Side-chain replacements in a nanobody against a hemerythrin-like protein

The starting design was a nanobody (VHH) set against a mostly helical site on a hemerythrin-like domain-containing protein from Rhodospirillales. Residues are numbered sequentially along each chain, not by an antibody scheme.

Target: MIEINFPPLDSDHRFLMAMLDELARAAREGADANLLEDQSLEVTASLESHFAKEERMLEECLDAKRGQHMARHAELLDSMSAMNGAVLSALGPVGAYERVMSFANELALEVAAFDLEAAPGILALQKS

Starting design: QVQLVESGGGLVQAGGSLRLSCAASGYTGSIIVTGWFRQAPGKEREGVAAMYSKTGSKLYADSVKGRFTISRDKGKNTVYLQMDSLKPEDTATYYCAASVRAPGGRSLRQWGQGTQVTVSS

Here is the predicted structure of the unmutated complex.
């Protein structure tokens, strides 16, 4: 993972990935739909909070690609919300695991893009 | 709906230990996750550790892995954060938080009042 030496964002990213790993593990182990729903709700809420932080920072630094990042955030939130307990349960253990890991990979790509594109401007603004 | 009360903060020398407690009361059956966040002056609040209510599965920030341990009592209404090998960079206000189920397929985060941890060099 690319780190931008901005602990609150780096910590958020690591917590989100750990929550997705736990959701994938629970799905692979055949957890019931209610447990999967609870974990999916926690990921969704945490992702919403995290993206709100990032979007505030993008606006403050007037990042040239902020619209692109916001659009990707909305797509990721829609995808995450669709992975509710009923959907994951219906996919079966292997299908649910793969769906969660595919989402985790898409999130990691946006994290990397944010780190490369936006983080330098955010860090420069905060130092001034 | 759910009330959280932290305790156990204080001043400690680097390398020392502290144990934080978070007592939950009210409608605790709705809790999905209980965890700890911290916020140093001038910084954003960040996650430290969390525990899923049903499974007991634990999550940690990389900066505290191997040094901090989250646990709970048998009644599952008190969650602890054992902080060992403390460093000056661990200095922050520590908040207990719980995510609780809400109507409409949502969750809401409830926060405690915060407890100060200060690690001197």
């Amino acid at each position: 993972m690319i780190e931008i030496n901005f602990p609150p964002l780096d910590s958020d990213h690591r917590f989100l990935m750990a929550m997705l790993d736990e959701l994938a593990r629970a799905a692979r182990e055949g957890a019931d739909a209610n447990l999967l729903e609870d974990q999916s709700l926690e990921v969704t809420a945490s992702l919403e909070s995290h993206f709100a932080k990032e979007e505030r920072m993008l606006e403050e630094c007037l990042d040239a690609k902020r619209g692109q990042h916001m659009a990707r955030h909305a797509e990721l939130l829609d995808s995450m919300s669709a992975m509710n307990g009923a959907v994951l349960s219906a996919l079966g253990p292997v299908g649910a695991y793969e769906r969660v890991m595919s989402f985790a990979n898409e999130l990691a790509l946006e994290v990397a893009a944010f780190d490369l594109e936006a983080a330098p401007g955010i860090l420069a603004l905060q130092k001034s | 709906q759910v009330q959280l009360v932290e305790s156990g903060g204080g001043l400690v020398q680097a390398g020392g230990s502290l144990r934080l407690s978070c007592a939950a009361s009210g409608y605790t059956g709705s809790i999905i996750v209980t965890g700890w966040f911290r916020q140093a002056p001038g910084k954003e609040r960040e996650g430290v550790a969390a525990m899923y209510s049903k499974t007991g599965s634990k999550l940690y920030a990389d900066s505290v892995k191997g040094r901090f341990t989250i646990s709970r009592d048998k009644g599952k209404n008190t969650v602890y954060l054992q902080m060992d090998s403390l460093k000056p960079e661990d200095t922050a206000t520590y908040y207990c938080a719980a995510s609780v189920r809400a109507p409409g397929g949502r969750s809401l985060r409830q926060w405690g009042q915060g407890t100060q941890v200060t690690v001197s060099s």

Binder residues I32 and V33 in CDR1, Y52, K54 and T55 in CDR2, and S99, R101 and R109 in CDR3 met the target helix running from L35 to E42. Binder S57 and L59 lay along the target stretch from F15 to E22, while the framework reached target P8, S11, R14, K53, R56 and M57.

All structures and binding outcomes here were computed, and none was measured in an assay. Each variant was made from, and compared with, the best design so far, called the template.

1. In the Y52D/R106I variant, predicted binding was far weaker than in the template, the starting design. Binder Y52 had rested against target Q39 and E42, whereas R106 in CDR3 only grazed target L41. The variant could not be placed reliably. Exchanging an aromatic ring for a carboxylate beside E42 plausibly cost packing and added repulsion, but the replacements were not separated.

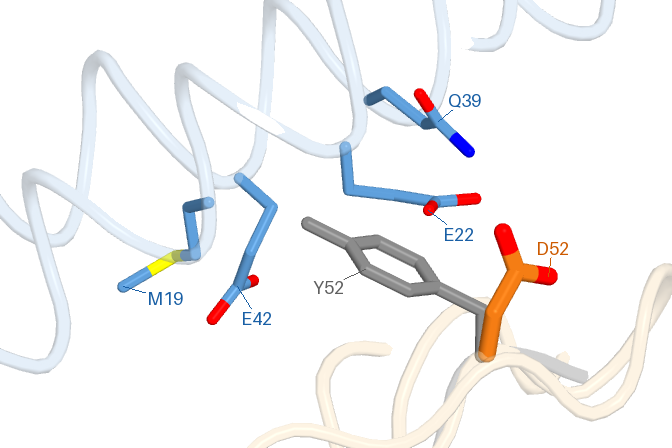
Y52D laid onto the earlier design's pose near target Q39 and E42, with the old side chain gray, the new one orange and target residues blue. In every panel, a dashed line is a polar contact in that particular model; the description keeps to bonds found in a majority of the models.

2. The K54R/L59V variant's predicted affinity rose above the template's. Binder R54 kept the lysine's salt bridge to target D38 and also leaned on L35. Binder V59 retained the leucine's contacts with target F15, A18 and M19 and added E22. In the framework, E46 gained a hydrogen bond to target S11 as G47 lost its own. Either replacement could have helped, and both were carried forward.

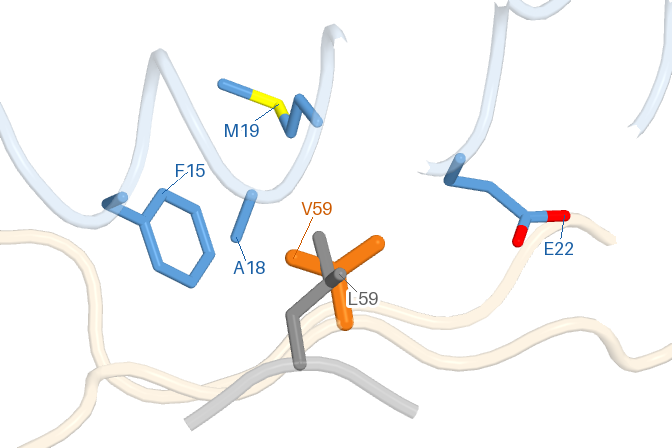
L59V with target F15, A18, M19 and E22.

3. With S57R/S107G, the modelled complex seemed about as tightly bound. Binder R57 exchanged the serine's hydrogen bond to target E22 for salt bridges to E22 and E29, and touched A26. Position 107 in CDR3 stayed at the margin, near target L41. The new charge pairs brought no evident gain, perhaps because water competed for them. The template was kept.

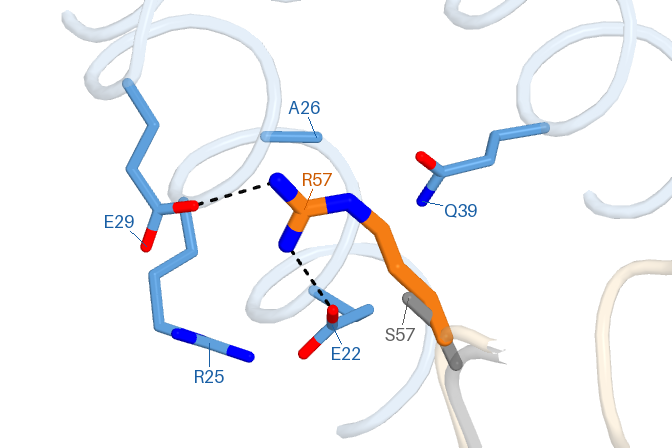
S57R with target E22, A26 and E29.

4. Given V33K/R54S, the variant was expected to fall far short of the template in binding. Binder K33 added a salt bridge to target E42, where the valine had only packed, but binder R109 lost its bridge to that glutamate. The short S54 gave up the bridge to target D38 and hardly reached L35. The new charge pair apparently did not repay these losses, and the variant was dropped.

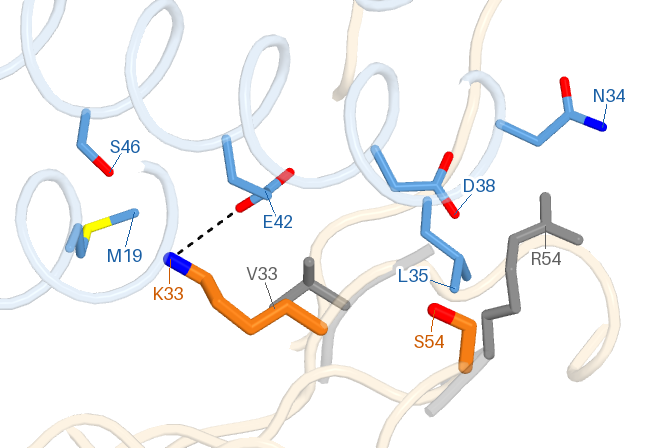
V33K and R54S with target L35, D38 and E42.

5. In the T55S variant, binding was predicted to be stronger. Binder S55 still lay against target L35, as the threonine had. Nearby, binder Y52 gained contact with target D38 and binder S57 packed more closely on target E22, although R54 slipped off target L35. Removing a methyl group may have let CDR2 settle more comfortably. This variant became the template.

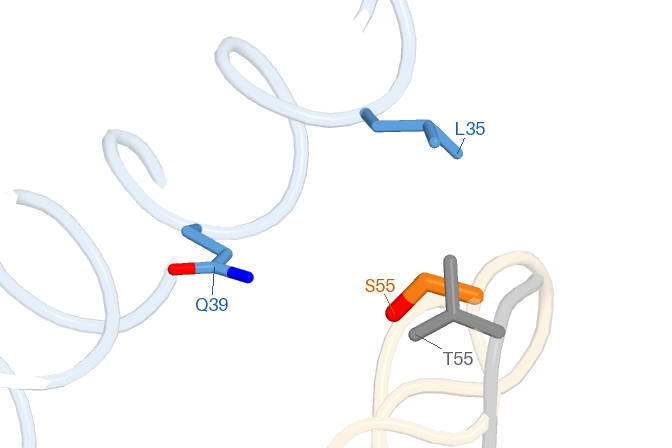
T55S with target L35 and Q39.

6. The S99D variant's computed affinity sank below the template's. Binder S99 had hydrogen-bonded to target E42, and the aspartate instead put a negative charge beside it. Repulsion was the likely cause, and the replacement was discarded.

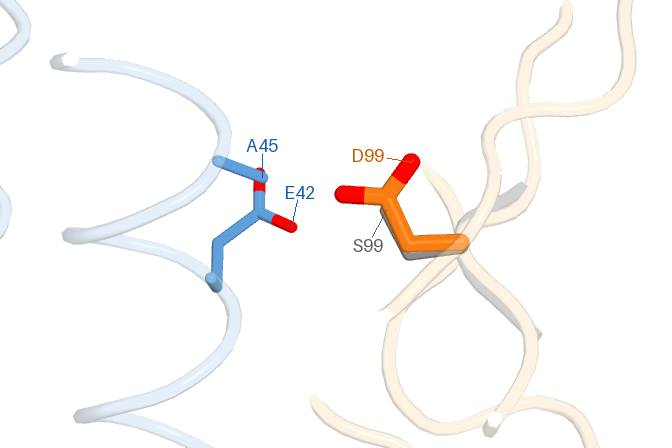
S99D with target E42 and A45.

7. With S99V/R109W, the modelled complex seemed far more loosely bound. Binder V99 traded the hydrogen bond to target E42 for contact with A45. Binder W109 lay across target E42 and A45 and hydrogen-bonded to S46, but could not supply the arginine's salt bridge to E42. Losing that bridge may have outweighed the added packing, though neither replacement was isolated here. Neither was kept.

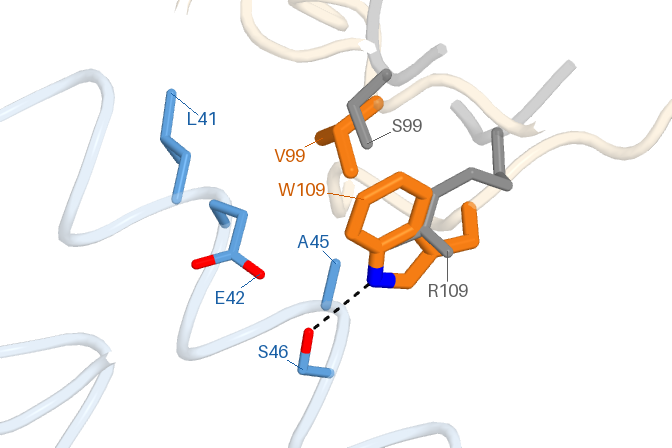
R109W and S99V with target L41, E42, A45 and S46.

8. Given I32L/S99L, the variant was expected to surpass the template in binding. Binder L32 kept the isoleucine's contact with target D38 but left L41. Binder L99 gave up the serine's hydrogen bond and packed against target L41 and E42. Covering nonpolar surface there may have been worth more than the hydrogen bond, but the credit could not be divided. Both replacements entered the template.

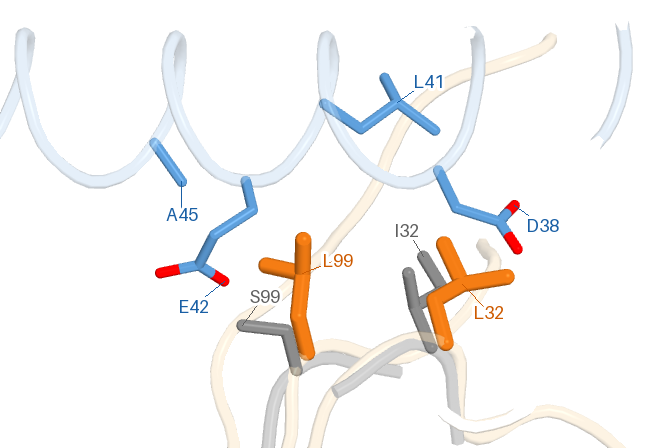
S99L and I32L with target D38, L41, E42 and A45.

9. In the S107L/R109M variant, predicted binding was much weaker. Binder S107 had only brushed target L41, whereas R109 had paired with target E42. No dependable binding arrangement emerged. Methionine preserved much of the arginine's length but none of its charge, making it the likelier cause. The template stood.

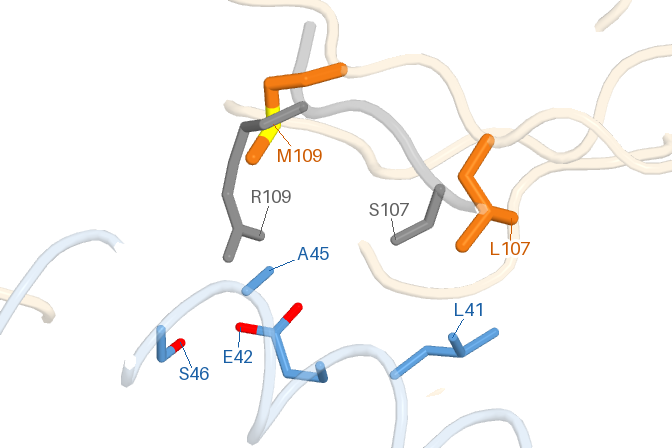
R109M and S107L laid onto the earlier design's pose near target L41, E42, A45 and S46.

10. The R54N/S55D variant's predicted affinity fell far below the template's. Binder R54 had by now combined its salt bridge to target D38 with packing and a hydrogen bond to the backbone of target N34, while S55 touched target L35. The variant's position on the target was uncertain. Removing a positive charge and adding a negative one probably suited this acidic region poorly, and the pair was rejected.

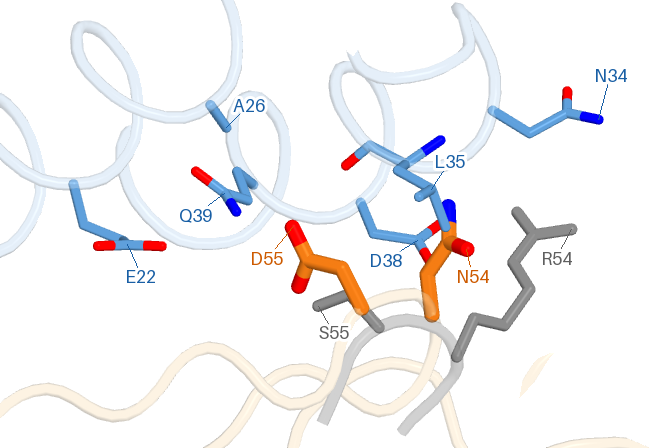
R54N and S55D laid onto the earlier design's pose near target N34, L35, D38 and Q39.

11. With V33S, the modelled complex seemed about as tightly bound. Binder S33 hydrogen-bonded to target E42 where the valine had packed against it, and binder L32 and L99 picked up target L41 and A45, respectively. The polar and nonpolar contacts appeared roughly interchangeable. V33 was retained.

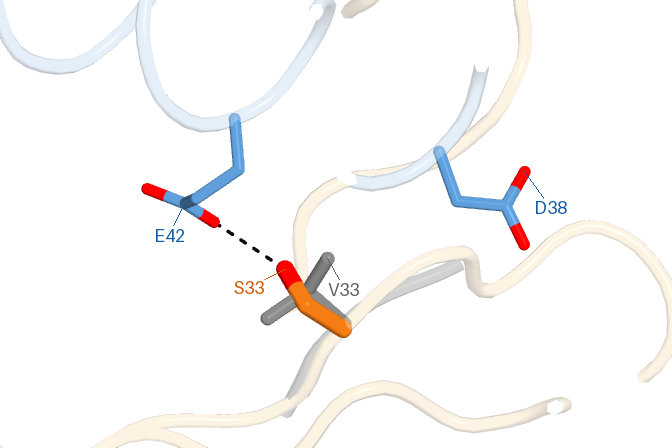
V33S with target D38 and E42.

12. Given V59L/L99S, the variant was expected to fall short of the template in binding. Both replacements restored starting residues. Binder L59 kept target F15, M19 and E22 but lost A18, and S99 regained its hydrogen bond to target E42 at the expense of packing on L41 and E42. This agreed with variants 2 and 8 without showing which position mattered more. V59 and L99 stayed.

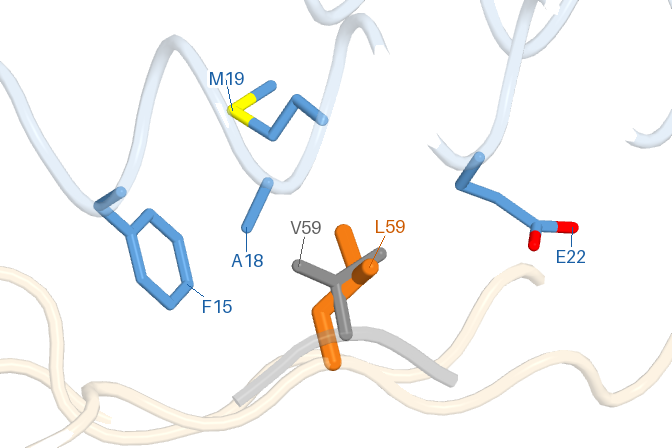
V59L with target F15, A18, M19 and E22.

13. In the R109M variant, binding was predicted to be far weaker. The binder lost the arginine's salt bridge to target E42 and could not be positioned with confidence. This replacement alone was therefore enough to account for variant 9. Together with variant 7, it suggested that the charge mattered more than bulk, and R109 was kept.

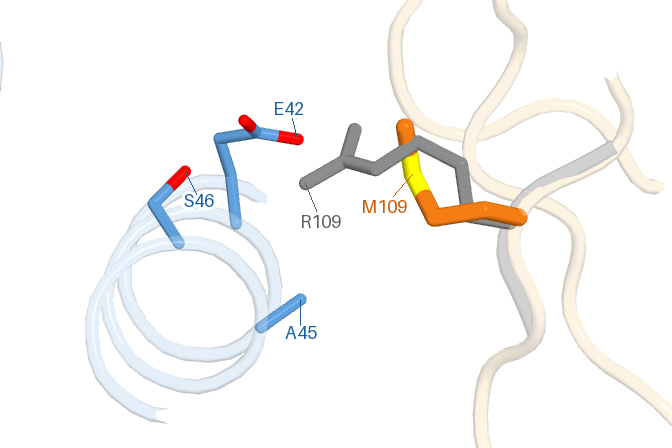
R109M laid onto the earlier design's pose near target E42, A45 and S46.

14. The Y52G variant's computed affinity dropped far below the template's. Binder Y52 had spanned target D38, Q39 and E42, and without it no reliable placement was found. Since glycine added no charge, losing the ring seemed sufficient, here and possibly in variant 1, although a more flexible CDR2 may have contributed. The tyrosine remained.

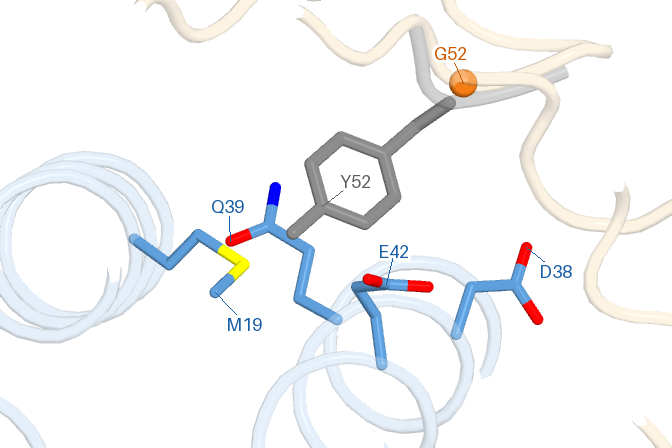
Y52G laid onto the earlier design's pose near target D38, Q39 and E42.

15. With L32R, the modelled complex seemed about as tightly bound. Binder R32 kept the leucine's packing against target D38 and added a salt bridge to it. That aspartate already had a partner in binder R54, which may explain why another added little. The template was unchanged.

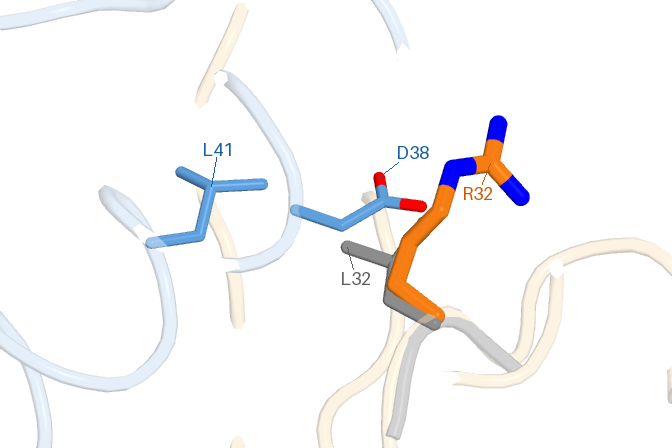
L32R with target D38 and L41.

The best design was variant 8, carrying I32L/K54R/T55S/L59V/S99L. It was predicted to bind far better than the starting design, with a confidently modelled interface.

Final design: QVQLVESGGGLVQAGGSLRLSCAASGYTGSILVTGWFRQAPGKEREGVAAMYSRSGSKVYADSVKGRFTISRDKGKNTVYLQMDSLKPEDTATYYCAALVRAPGGRSLRQWGQGTQVTVSS

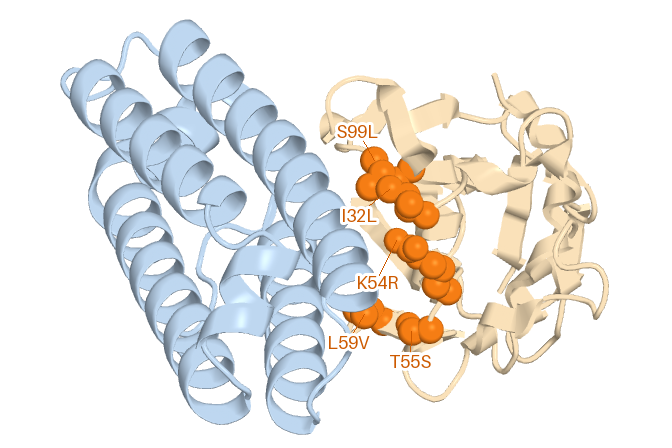
The whole final complex, with the target pale blue, the binder pale orange and side chains that differ from the start as orange spheres.

The predictions favored a binder that both covered the target helix around D38 and E42 and answered its negative charge. The clearest needs were the tyrosine at binder position 52, lying across target D38, Q39 and E42, and the arginine at 109, paired with target E42. A long positive side chain at 54, facing target D38, also appeared important, though it was only changed alongside other residues. Serine was preferred to threonine at 55. With less certainty, the predictions favored nonpolar packing from valine at 59 on target F15, A18 and M19, and from leucine at 99 on target L41.

Binder positions 32, 33 and 57 tolerated some change, but extra salt bridges from them brought no predicted gain. The predictions argued against removing the ring at 52, neutralizing 109 or shortening 54, and against placing acidic side chains near the target's acidic helix, most clearly at 99.